# Side-chain swaps in a minibinder against a DUF7683 protein

The target is a DUF7683 domain-containing protein from Bacteroidota, and its sequence here may represent just one domain. The site combines strands with neighboring loops and carries both acidic and hydrophobic side chains.

Target sequence: MNIVREIVAYQKEGDKFIDSVEIDLSIEKLIEILNVNIEDDPGVYLVYEIDKKQFFKLLELAPELSKINFDEGAIYYECSEIK

Starting binder, 84 residues: QEEAVYDFLESLVEEAIENGFIEEETTEVFIVNGKRVEIISKGNLIIAVVDGEIKVRMKKMLDEDIWLPFLSIFWKALKKKLSQ

The binder's fourth strand lies against target V47, Y76 and E78, the following loop meets target E81, and its second helix covers target Y45 and L46. All structures and outcomes here are model predictions, untested by experiment.

Each variant is built on and compared with the working design, the best so far. Residues belong to the binder unless labeled as the target's.

## R57Q/L62K/F74T

Strand residue R57 pairs its backbone with target V47, packs against it, and both touches and hydrogen-bonds to target Y76. Loop residue L62 makes a backbone hydrogen bond to target E81, while helical F74 grazes target L46.

The swaps are predicted to destabilize the complex severely and are dropped. No reliable binding mode emerges, and their effects cannot be separated.

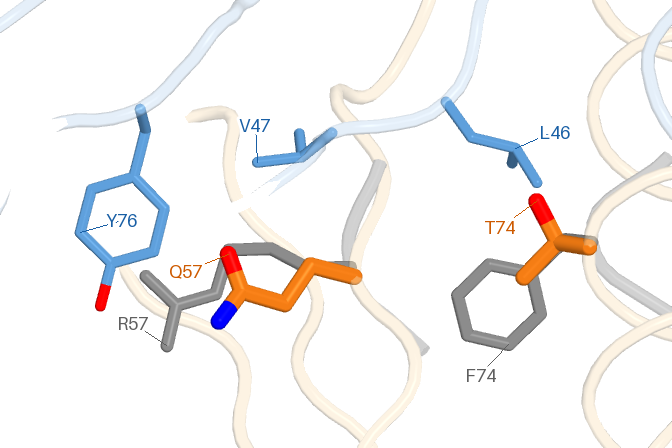
R57Q and F74T near target L46, V47 and Y76, with old side chains gray, new ones orange and target residues blue. Here and below, any dashes link polar atoms that lie close in one sampled model; the discussion ignores those that don't recur across predictions.

## K60R

Loop residue K60 only brushes target E81. The arginine variant underperforms in silico and is discarded. Its placement is uncertain, and the contacts do not explain why a swap that preserves charge should hurt.

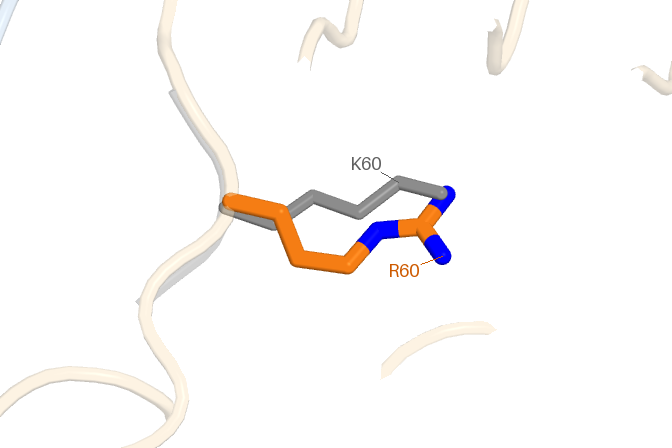
K60R, with no target residue close enough to draw.

## N44Q/K59I/A77L

Strand residue K59 packs against target E78 and C79 and forms a salt bridge with the former. N44, in a loop, has no steady partner, and helical A77 skims target L46.

Predicted binding is sharply reduced, so the starting design stays. The model finds no convincing complex. Isoleucine cannot form the salt bridge, a plausible cost, although the other swaps may contribute.

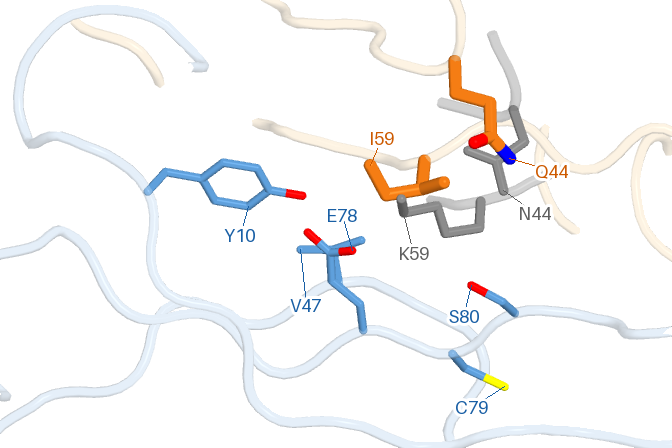
K59I and N44Q near target Y10, V47, E78, C79 and S80.

## R57S/M61H/L62K

R57 rests on target V47 and Y76, loop residue M61 lies along target C79, S80 and E81, and L62 bonds to target E81 through its backbone.

This variant comes out behind in the prediction and is set aside, with no dependable pose. Serine may be too short to replace arginine's packing, but it is not tested alone.

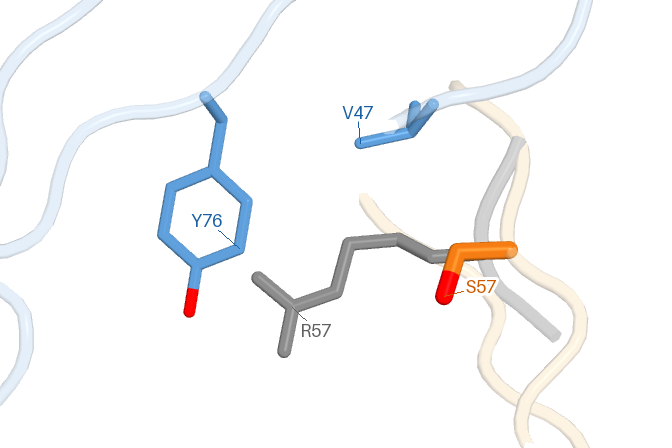
R57S beside target V47 and Y76.

## K79Q

K79, on the second helix, makes no lasting target contact. Predicted binding is essentially unchanged, and the swap is not kept. Glutamine also finds no partner, suggesting that this charge matters little.

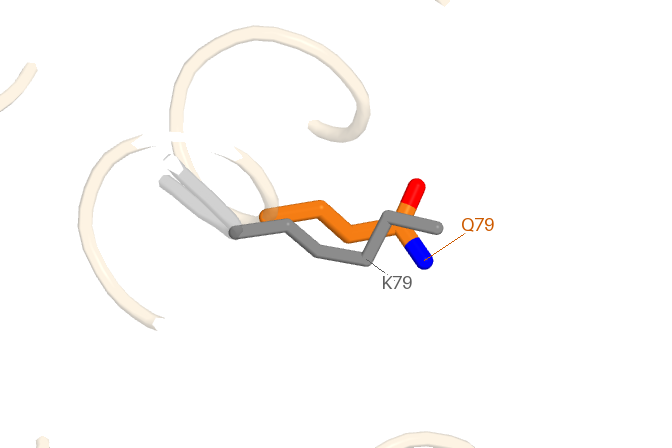
K79Q, with no target residue within drawing range.

## I31V

I31 sits in the first strand, without a steady target contact. The variant performs about equally in silico, so isoleucine stays. Valine, one carbon smaller, likewise remains off the interface.

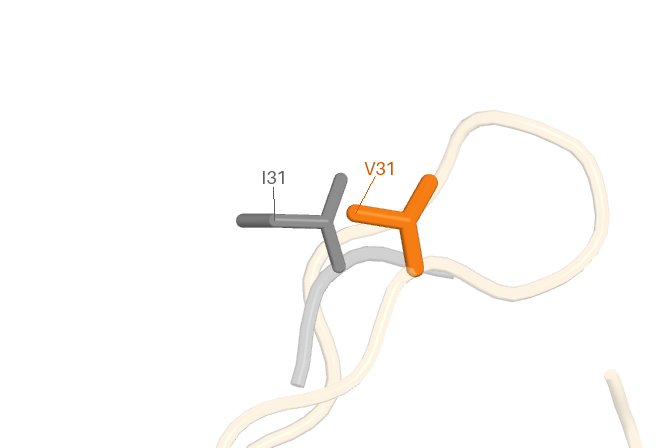
I31V, with no target residue near enough to show.

## L45H

L45, in the third strand, has no consistent partner on the target. The swap is expected to enhance affinity greatly, and this variant becomes the working design.

H45 packs on target V47 and Y76 and hydrogen-bonds to target E78. Its compact, polar ring probably suits a spot where hydrophobic surface meets a carboxylate. Nearby, N44 now packs and hydrogen-bonds with target Y10, and K42 reaches target D15. R57 loses its hydrogen bond to target Y76, and M58 loosens from target L46.

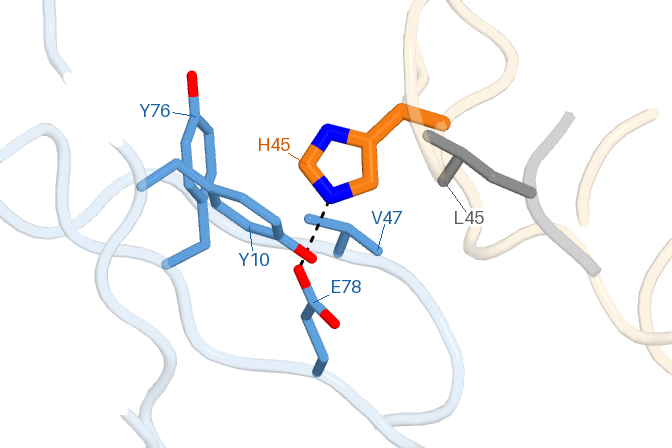
L45H among target Y10, V47, Y76 and E78.

## H45W

Tryptophan replaces the histidine that touches target V47, Y76 and E78. It is predicted to destabilize the complex strongly, and H45 is retained.

No trustworthy pose remains. The larger ring system may not fit, or may be unable to aim its NH at target E78.

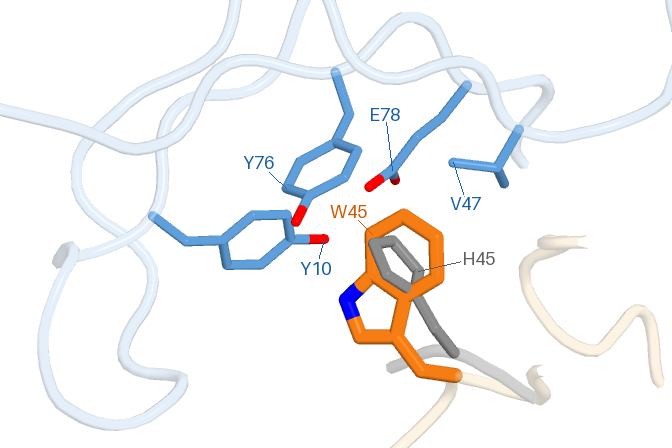
H45W laid onto the earlier design's pose, near target Y10, V47, Y76 and E78.

## I66L

In the working design, helical I66 packs on target M1, I3 and E81. Leucine comes out level in the prediction and is not adopted. It touches the same residues, so the branching of this side chain seems unimportant.

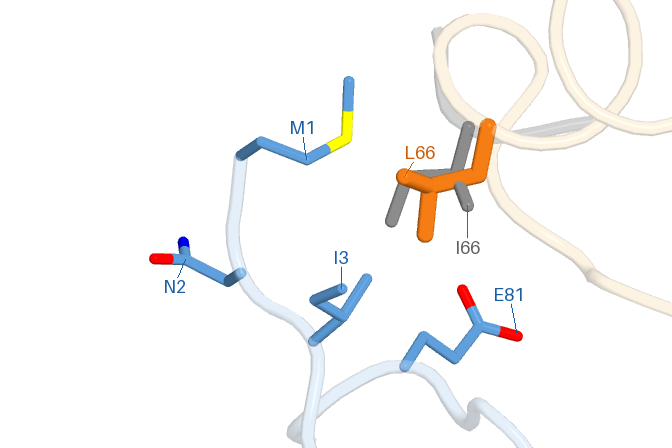
I66L beside target M1, N2, I3 and E81.

## M58I

M58, in the fourth strand, lightly touches target L46 and V47. Expected affinity stays about the same, and methionine remains.

I58 packs on target L46, while salt bridges appear from K59 to target E6 and from K81 to target D40. Added contacts do not always bring a predicted gain.

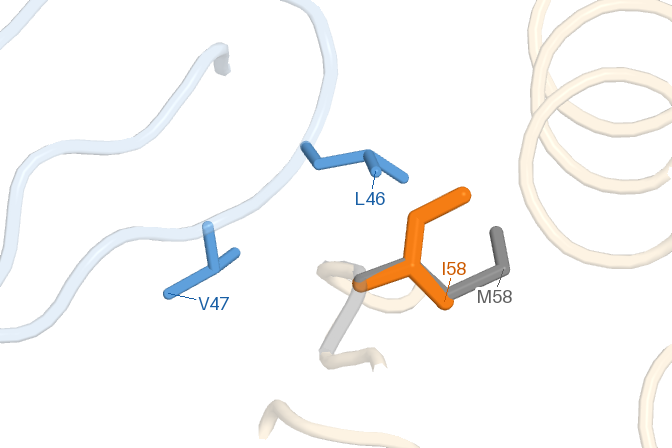
M58I next to target L46 and V47.

## K42E/R57W/I73V

Strand residue K42 lies against target D15, R57 against target V47 and Y76, and helical I73 against target Y45 and L46. The variant underperforms in silico and is dropped.

E42 puts a negative charge near target D15, which is probably unfavorable. W57 and V73 preserve their positions' contacts, and V73 also meets target D41. K76 gains a hydrogen bond to the backbone of target E39, but N44 leaves target Y10 and H45 leaves target V47. No single swap can be blamed.

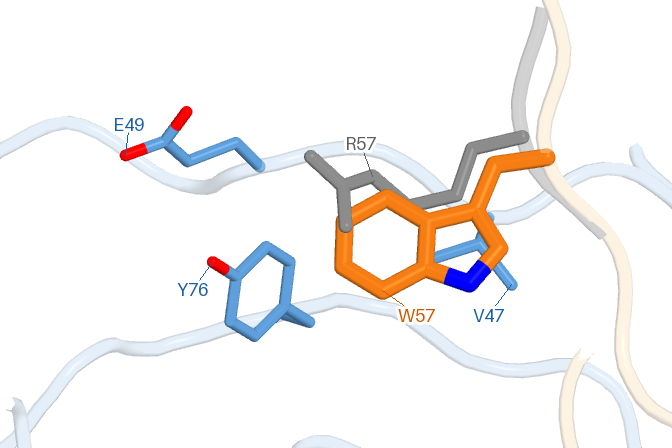
R57W near target V47, E49 and Y76.

## R57E/K59F/A77D

R57 covers target V47 and Y76, K59 has a salt bridge to target E78 and a hydrogen bond to target S80, and A77 now packs on target D40.

These swaps are expected to reduce affinity drastically and are rejected. The complex is no longer reliably modelled. Together they remove positive charge and add negative charge opposite an acidic surface, so repulsion is a likely contributor.

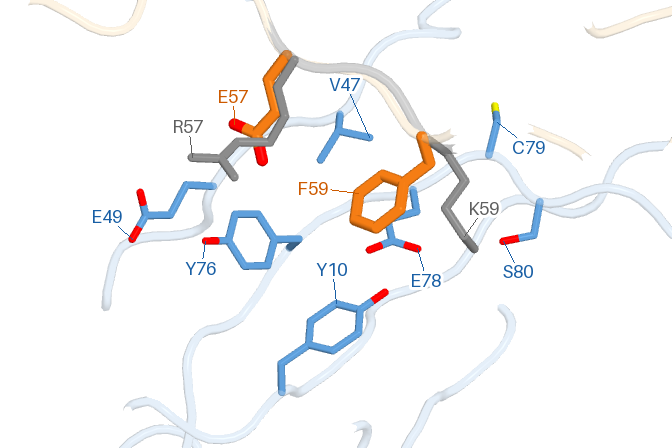
K59F and R57E laid onto the earlier design's pose, near target Y10, V47, E49, Y76 and E78 through S80.

## R57L

Here R57, with its backbone pairing to target V47 and its packing on target V47 and Y76, changes alone. Predicted binding is reduced, and arginine stays.

L57 keeps the contacts with target V47 but loses target Y76. Gains elsewhere, including a K59 salt bridge to target E6, do not compensate. Reach may matter, but the earlier tryptophan touched target Y76 in a variant that also fell behind, so arginine's charge could count too.

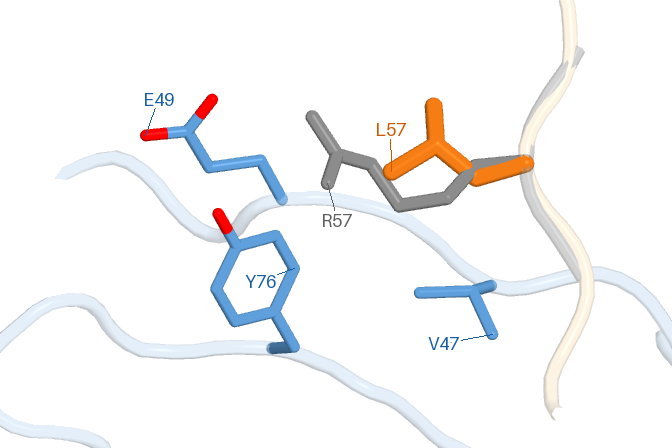
R57L beside target V47, E49 and Y76.

## K59Q

K59 packs and forms a salt bridge with target E78, and hydrogen-bonds to target S80. Glutamine comes out behind in the prediction and is not carried forward.

Q59 still packs on target E78 and hydrogen-bonds to both partners, but the salt bridge is gone. This points to the value of positive charge, consistent with the poor variants carrying isoleucine or phenylalanine here.

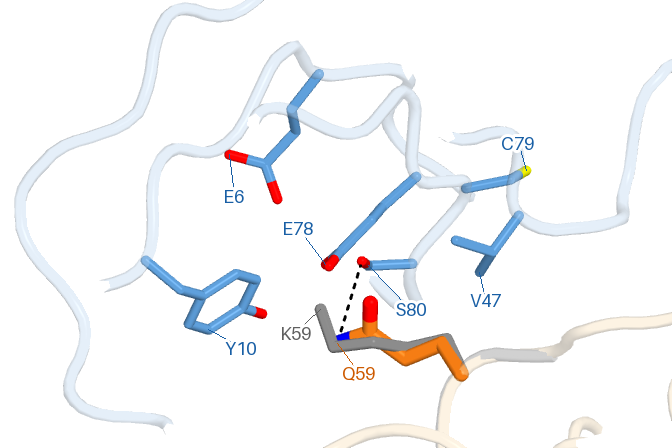
K59Q among target E6, Y10, V47, E78, C79 and S80.

## M61Q/P69F/K80R

M61 packs along target C79, S80 and E81. In the second helix, P69 has no steady partner and K80 forms a salt bridge with target D40. The combination is predicted to stabilize the complex and becomes the working design.

Q61 hydrogen-bonds to the backbone of target C79 and E81 and packs on target S80. F69 covers target M1 and Y45, while R80 forms salt bridges with both target E39 and D40. K59 gains a salt bridge to target E6, and F70 meets target S80. In exchange, K59 loses its hydrogen bond to target S80, and L62 and D63 lose their backbone bonds to target E81.

An amide for exposed backbone, a ring for hydrophobic surface and arginine for adjacent acids all make chemical sense, but the credit belongs to the set.

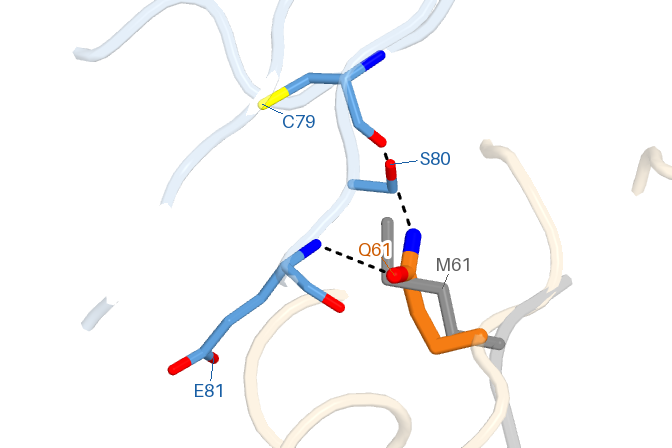
M61Q alongside target C79, S80 and E81.

## K42R/F74I/K81L

K42 now just grazes target D15, as F74 does target L46, and helical K81 forms a salt bridge with target D40. Predicted binding is reduced, so the working design stands.

R42 packs on target D15 and I74 remains marginal. L81 makes no steady contact, and R80 loses its salt bridge to target E39 while adding packing on target D40. Weaker charge pairing with this acidic loop may explain the result, though no swap is isolated.

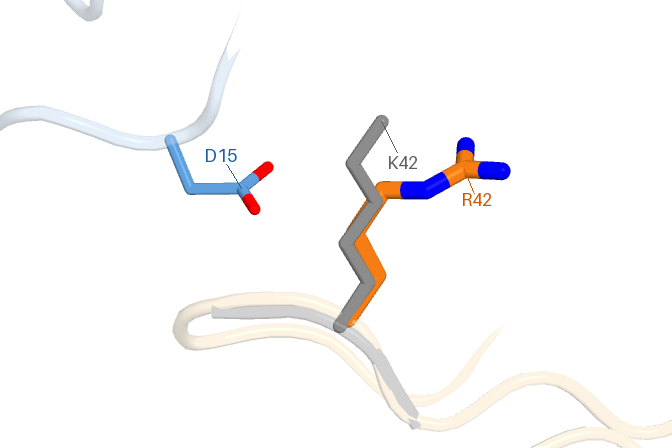
K42R next to target D15.

## The resulting design

The best design carries L45H/M61Q/P69F/K80R. It far outperforms the start in silico, and its interface is modelled with confidence.

Final sequence: QEEAVYDFLESLVEEAIENGFIEEETTEVFIVNGKRVEIISKGNHIIAVVDGEIKVRMKKQLDEDIWLFFLSIFWKALKRKLSQ

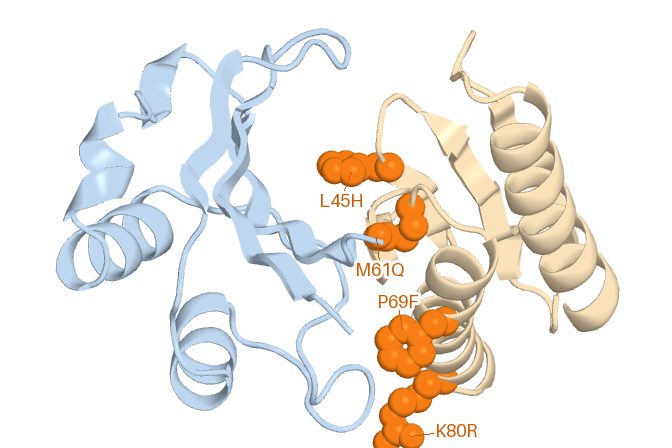
The final complex, with the target pale blue, the binder pale orange and side chains that differ from the start as orange spheres.

## What this target wants

The predictions favor a binder strand paired with the backbone of target V47 and flanked by well-matched side chains. Single swaps give the clearest support to histidine at 45, touching target V47, Y76 and E78, arginine at 57 against target V47 and Y76, and lysine at 59 beside target E6 and E78.

Less direct evidence favors glutamine at 61 for the target's backbone and N44 for target Y10. Hydrophobic F69, F70 and I73 cover target Y45, while positive R80 and K81 meet the acidic loop at target E39 and D40.

The predictions argue against tryptophan at 45, leucine at 57, a neutral residue at 59 and, for unclear reasons, arginine at 60. Acids facing the target's carboxylates also look unfavorable, though they appear only in combined swaps. The modest changes tried at 31, 58, 66 and 79 make little predicted difference.